The target is a thioredoxin family protein from Halothiobacillus sp., possibly a single domain of it.

Target sequence: MGNGFYPDEWANVELKHLMQGSTLKQQTMDELKAAHPALFVLFGGIHCGVCQVIKPKLETLLSKNFPDIAFVYFDCEQHPDICGQSRVFSLPTIRFFLEGQLSLEKSRVFSLKELAQDIDRLYRLWHQ

Starting minibinder sequence: PKYSLEELKEIVISLYMDIKEEDEEKIKNSKSKKELLEVLEEMIKEDPDNEDYKIIYNFVKSQ

The predicted pose of the binder on its target:
């Protein structure tokens, strides 16, 4: 039914908060972590060719294999304050949070096969 | 160019969820972007319905 990228209500919340300027951007990340026990974030950009390849691949991977993991994408050109506050220094960057704690981080060049295996391992351990 | 040939190969290999060892070796052994694109075209030809192969090919071509 859904693609797993956002719940429909989260898409509306993200747009509103981001349009209100930089003072809400750290609150947005804290709110996402609080609302989603399993949260996967991709930081990318429209001019990042690798990001444009991996974004739909990650959408499919997560929606098919891990539908309970929330997927959030931030375009760092559109949302430079969020990426700056998050200390994102290279694209793509992924961060996987479980219960608000960073469990996995990869940047620039990383194997999607290895990433899927790491997510599966962490997710299964978390569900024990 | 944004990526050296060796960086481009590393990126390409990283993007596949499942790649045959023979195809990975062909990518690693490519001596030019032209040769790399030829390997990727062969992969598309062998599995023409695989959209990921086409997406990766187009990415490399745009570099």
């Amino acid at each position: 039914m859904g693609n797993g990228f956002y719940p429909d209500e989260w898409a509306n919340v993200e747009l509103k908060h981001l349009m209100q300027g930089s003072t809400l951007k750290q609150q947005t990340m804290d709110e996402l972590k609080a609302a989603h026990p399993a949260l996967f974030v991709l930081f990318g950009g429209i001019h990042c060719g690798v990001c444009q390849v991996i974004k739909p691949k990650l959408e499919t991977l997560l929606s098919k294999n891990f539908p309970d993991i929330a997927f959030v994408y931030f375009d760092c050109e559109q949302h430079p304050d969020i990426c700056g506050q998050s200390r994102v220094f290279s694209l793509p960057t992924i961060r996987f949070f479980l219960e608000g704690q960073l469990s996995l981080e990869k940047s620039r060049v990383f194997s999607l096969k290895e990433l899927a295996q790491d997510i599966d391992r962490l997710y299964r351990l978390w569900h024990q | 160019p944004k990526y050296s040939l060796e960086e481009l190969k590393e990126i390409v290999i990283s993007l596949y969820m499942d790649i045959k060892e023979e195809d990975e070796e062909k990518i690693k052994n490519s001596k030019s972007k032209k040769e790399l694109l030829e390997v990727l075209e062969e992969m598309i030809k062998e599995d023409p319905d695989n959209e990921d192969y086409k997406i990766i090919y187009n990415f490399v071509k745009s570099q």

All structures and binding outcomes here are computed predictions, not measurements.

## Design 1

Given Lys2Ser and Ser14Asn, the variant is expected to fall short of the starting design in binding the target. In the binder's N-terminal loop, Ser2 loses the faint contact Lys2 had with target His47. In helix 1, Asn14 keeps the backbone-to-backbone hydrogen bond with target Leu112 and adds packing against target Phe110 and Ser111, yet the pair brings no benefit.

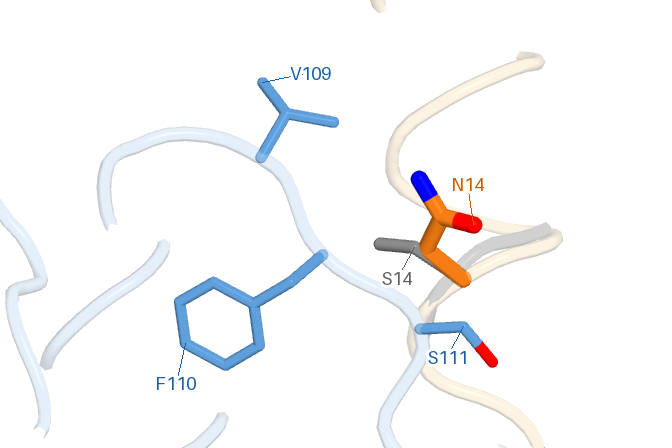
Ser14Asn beside target Val109, Phe110 and Ser111, with the old side chain gray, the new one orange and target residues blue. Only one of the repeated predictions is pictured each time, with dashes for its possible hydrogen bonds; the description keeps to bonds found in a majority of the models.

## Design 2

The Leu15Phe and Phe59Met variant is predicted to bind far less strongly. In helix 1, Leu15 rests on target Val53, whereas Phe15 lies against target Val50, Ile54 and Leu112. In helix 4, Met59 keeps target Gly49 and Val50 but also leaves Val53. Binder Tyr3 gains packing, but uncovering the hydrophobic Val53 may cost more.

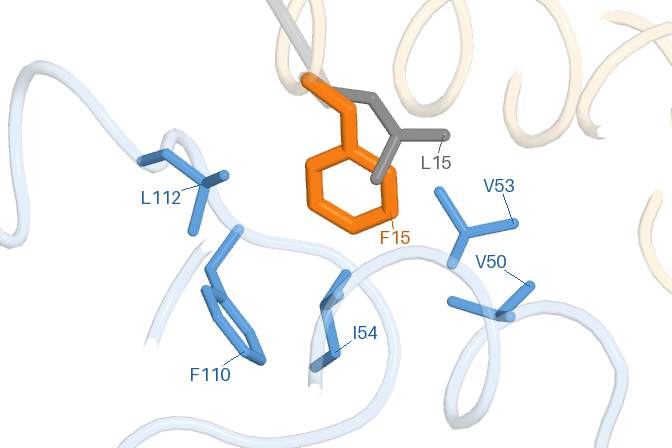
Leu15Phe among target Val50, Val53, Ile54, Phe110 and Leu112.

## Design 3

In silico, Ile11Val, Ser14Gly and Leu15Phe, all in helix 1, should sharply lower affinity for the target. The shorter Val11 trades target Val50 for Val109, Gly14 keeps the backbone bond to target Leu112, and Phe15 packs against target Val53 and Lys57. The binder's N-terminal end also gains contacts with target Arg108 and Val109. These changes do not readily explain so large a drop.

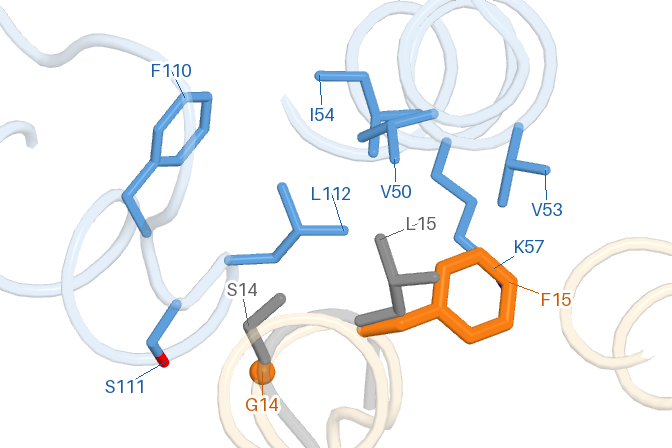
Leu15Phe and Ser14Gly near target Val53, Lys57 and Leu112.

## Design 4

With Ser14Met and Ile56Tyr, predicted binding suffers badly. The complex cannot be modelled reliably, so the new contacts are unknown. Binder Ile56, in helix 4, had no stable contact with the target, while Ser14 lay close enough to bond backbone to backbone. A long methionine may obstruct that approach, though the tyrosine could also be responsible.

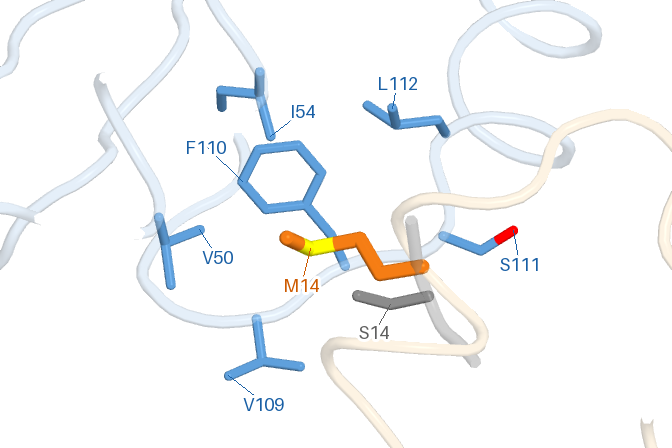
Ser14Met near target Val109, Phe110, Ser111 and Leu112.

## Design 5

For Glu7Leu and Phe59Val, computed binding deteriorates steeply versus the running best, and no dependable bound arrangement emerges. Binder Glu7, in helix 1, had no lasting target contact, but Phe59 covered target Gly49, Val50 and Val53. Valine may be too short to span that patch, and it favors helices less.

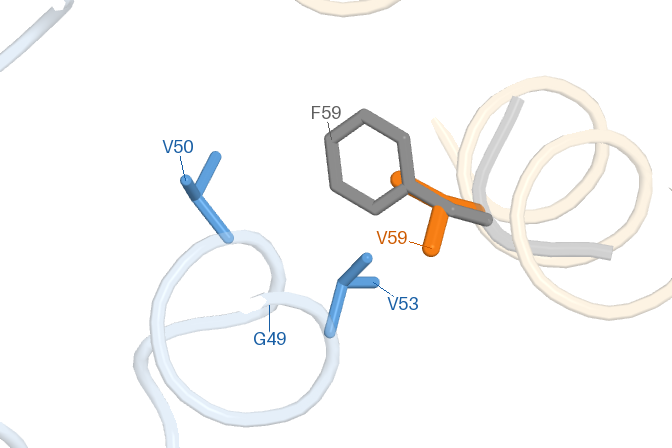
Phe59Val, laid onto the earlier design's pose, beside target Gly49, Val50 and Val53.

## Design 6

Given Tyr3Trp and Met17Glu, the variant is expected to fall far short of the running best. Its placement on the target is uncertain. Binder Tyr3 only grazed target Val50, while Met17, in the loop after helix 1, lay against target Leu112 and Lys113. Putting a charge beside that leucine plausibly hurts, although the tryptophan's share is unknown.

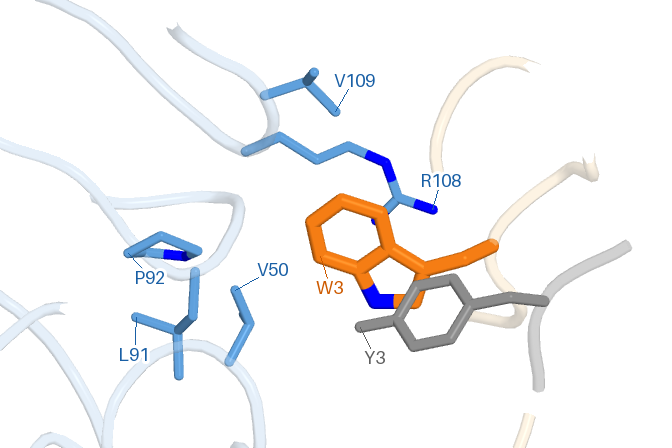
Tyr3Trp near target Val50, Leu91, Pro92, Arg108 and Val109.

## Design 7

The Ser14Ile and Leu15Val variant is predicted to bind much less strongly. No trustworthy complex is obtained. The original residues supplied the backbone bond to target Leu112 and packing on target Val53. Adjacent beta-branched side chains could unsettle the end of helix 1, with isoleucine crowding the target and valine reaching too little of it.

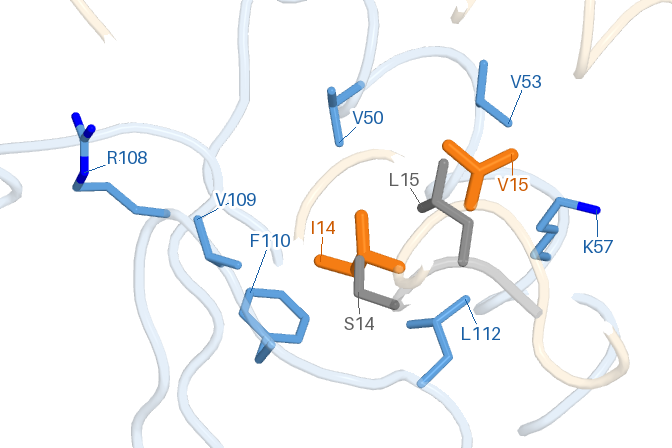
Ser14Ile and Leu15Val near target Val53, Phe110 and Leu112.

## Design 8

In silico, Ser14Gly and Asp18Glu should raise affinity for the target. Gly14 preserves the backbone bond to target Leu112, binder loop position 18 makes no steady target contact as either aspartate or glutamate, and binder Glu10 loses its packing on target Val109. The contacts show no obvious gain. Removing a side chain may ease the close backbone approach, but design 3 shows that Gly14 is no guarantee. Both substitutions carry forward into the new running best.

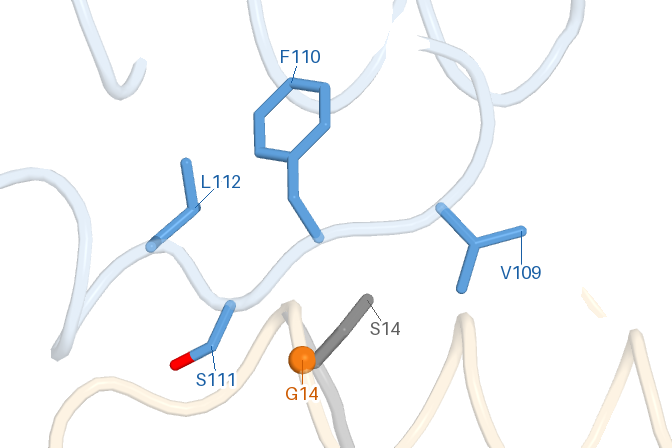
Ser14Gly beside target Val109, Phe110, Ser111 and Leu112.

## Design 9

With Glu10Met and Phe59Met, modelled binding improves. Met10, in helix 1, only brushes target Val109, as the glutamate did. Met59 covers target Gly49, Val50 and Val53 like the phenylalanine, retaining the Val53 contact it lacked in design 2.

The gains appear elsewhere: binder Lys2 makes a backbone hydrogen bond to target Arg108, Tyr3 packs against that arginine, and Glu7 meets target Val109. The substitutions may let the binder's N-terminal end settle closer. Both are kept, and this becomes the running best.

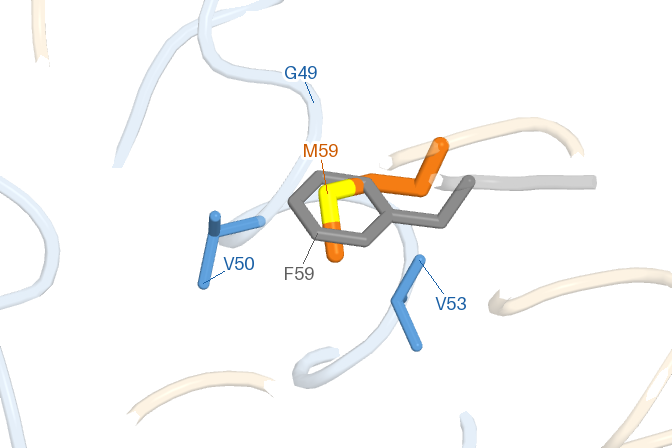
Phe59Met against target Gly49, Val50 and Val53.

## Design 10

For Gly14Ala and Met59Phe, predicted binding deteriorates sharply versus the running best. The binder no longer finds a well-defined position on the target. Phe59 was compatible with Gly14 in design 8, which casts suspicion on alanine, whose methyl group may crowd the approach to target Leu112. That is only an inference, since the starting design accommodated serine there.

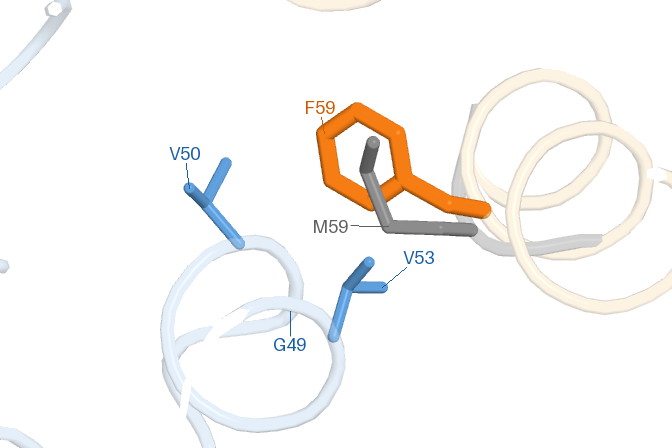
Met59Phe beside target Gly49, Val50 and Val53.

## Design 11

Given Tyr3Trp and Met10Ile, the variant is expected to bind less well than the running best. Tyr3 packs on target Val50 and Arg108 and hydrogen-bonds to the backbone of target Leu91. Trp3 loses that bond while extending to target Pro92 and Val109. Ile10 also packs on Val109, and Gly14 gains a backbone bond to target Lys113.

However, binder Ile11 loses target Val109 and Leu15 loses target Ile54. The added bulk may displace helix 1 from packing it already had.

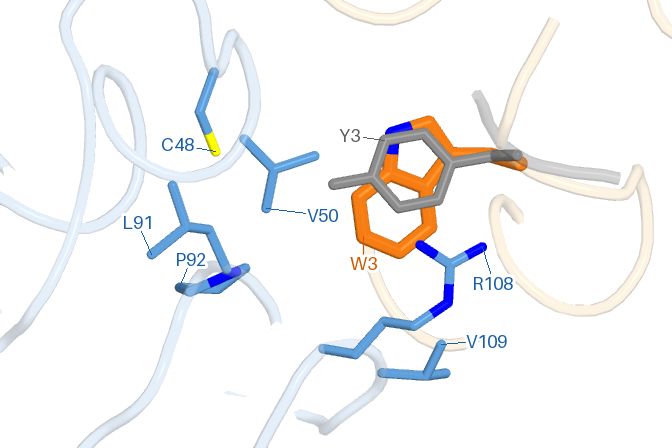
Tyr3Trp among target Val50, Leu91, Pro92, Arg108 and Val109.

## Design 12

The Lys2Tyr and Gln63Asn variant is predicted to bind less strongly. Tyr2 keeps the backbone hydrogen bond to target Arg108, which needs no particular side chain. At the binder's C-terminus, the shorter Asn63 loses a glancing contact with target Gly49. Such small differences leave the decline largely unexplained.

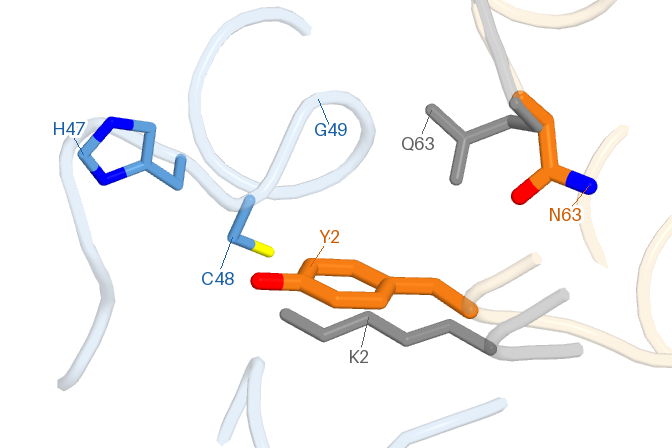
Lys2Tyr and Gln63Asn with target His47, Cys48 and Gly49.

## Design 13

In silico, Tyr3Phe, Ile11Val and Leu15Phe should raise affinity for the target. Phe3 gives up the hydrogen bond to target Leu91 but stays against target Val50 and Arg108, so the hydroxyl appears dispensable. Val11 retains target Val50 and Val109. Phe15 keeps target Val53 and exchanges Ile54 for Lys57, whose long aliphatic stem can support a ring.

Val11 and Phe15 also appeared in design 3, where position 11 lost target Val50, so their value seems to depend on the surrounding residues. All three substitutions carry forward as the running best.

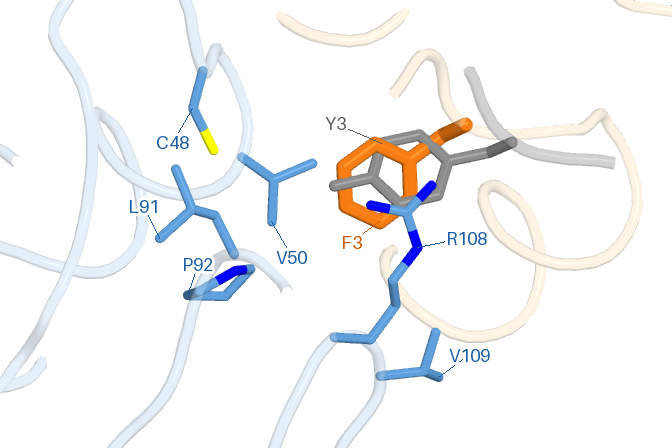
Tyr3Phe near target Val50, Leu91, Pro92, Arg108 and Val109.

## Design 14

With Lys2Ser, Phe3Ser and Ile55Leu, computed binding suffers heavily. Neither serine holds a steady contact, so the backbone bond from position 2 to target Arg108 and the ring's packing on target Val50 and Arg108 both disappear. In helix 4, Leu55 only skims target Val53, where isoleucine packed. Binder Phe15 picks up target Ile54, apparently too little to offset losses at both sites.

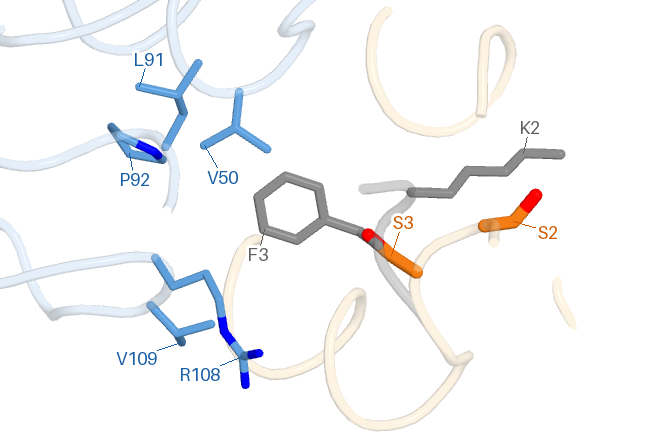
Phe3Ser and Lys2Ser near target Val50, Arg108 and Val109.

## Design 15

For Pro1Asn and Phe15Trp, modelled binding declines versus the running best. Trp15 adds target Ile54 to its contacts with Val53 and Lys57, and binder Glu18 gains a salt bridge with target Lys113. Asn1, though, keeps only a faint touch on target Arg108, where Pro1 made a backbone hydrogen bond. Proline's rigidity may help position the terminus, or tryptophan may fit less comfortably than its contacts suggest.

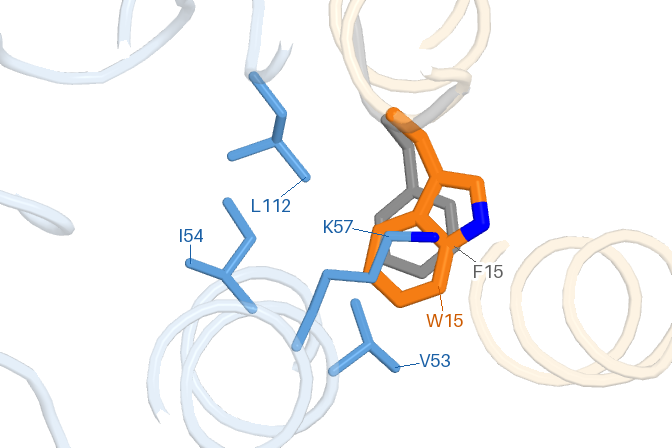
Phe15Trp among target Val53, Ile54, Lys57 and Leu112.

## Design 16

Given Phe3Tyr and Gly14Ser, the variant is expected to trail the running best by a wide margin. Tyr3 keeps target Val50 and Arg108, and both it and binder Met10 gain packing on target Val109. Ser14 hydrogen-bonds to the backbone of target Phe110 and packs on Ser111, but the backbone bond to Leu112 is gone. That loss is a plausible cause, though the two reversions are not tested separately.

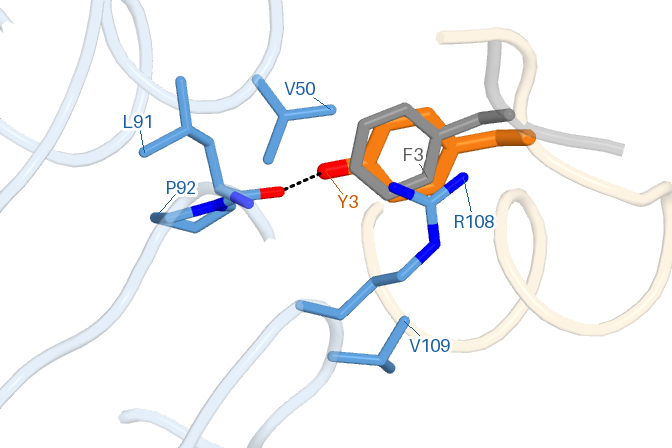
Phe3Tyr near target Val50, Leu91, Pro92, Arg108 and Val109.

## Design 17

The Phe3Asn, Met10Arg and Asp52Asn variant is predicted to bind far less strongly. No credible bound structure is obtained. Asn3 removes the ring that lay on target Val50 and Arg108, and Arg10 brings positive charge near the target loop carrying that arginine. In helix 4, neutral Asn52 cannot reproduce the salt bridge from Asp52 to target Lys57. Any of these could contribute.

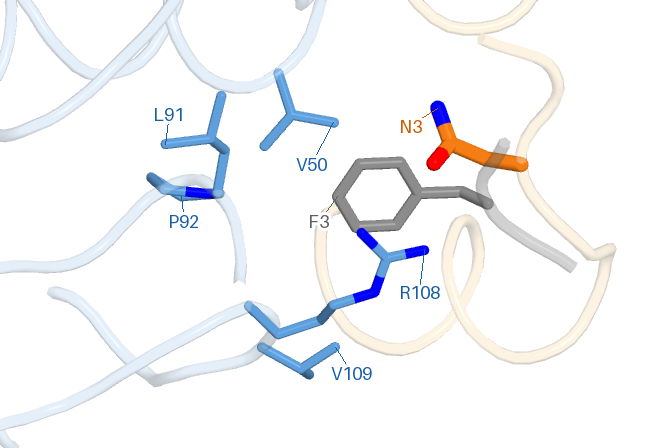
Phe3Asn, laid onto the earlier design's pose, near target Val50, Arg108 and Val109.

## What the target favors

The best overall is design 13, which has a confidently modelled interface and is predicted to bind far better than the start. It carries Tyr3Phe, Glu10Met, Ile11Val, Ser14Gly, Leu15Phe, Asp18Glu and Phe59Met.

Final sequence: PKFSLEELKMVVIGFYMEIKEEDEEKIKNSKSKKELLEVLEEMIKEDPDNEDYKIIYNMVKSQ

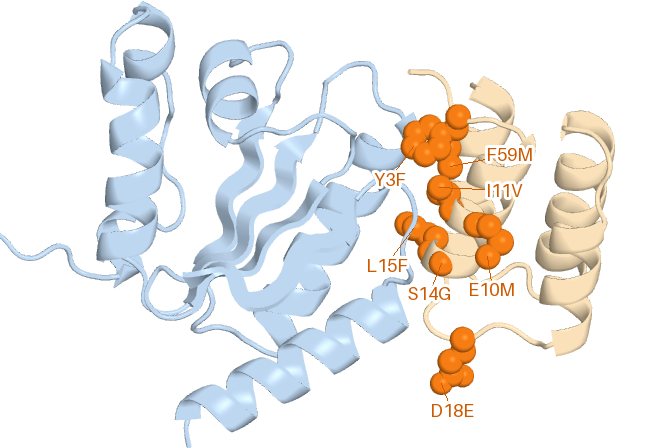
The final complex, with the target pale blue, the binder pale orange and side chains that differ from the start as orange spheres.

The predictions favor hydrophobic cover for the target helix bearing Gly49, Val50 and Val53, supplied by binder Phe3, Val11, Phe15, Ile55 and Met59. Target Lys57 takes both packing from Phe15 and a salt bridge from Asp52.

Along the target's Arg108 to Lys113 stretch, they favor close backbone contact. Binder Pro1 and Lys2 hydrogen-bond through the backbone to Arg108, Phe3 lies against it, and Glu7 forms a salt bridge with it while packing on Val109. Binder Gly14 bonds backbone to backbone with Leu112, and Met17 offers a flexible nonpolar side chain to target Leu61, Leu112 and Lys113.

Because every design combines substitutions, single-position preferences remain inferences. The predictions lean against side chains at binder position 14, small polar residues at 3, tryptophan at 3 or 15, valine at 15 or 59, and a charge at 17. Above all, they disfavor extra contacts gained at the expense of the Val50 and Val53 packing or the backbone bonds to Arg108 and Leu112.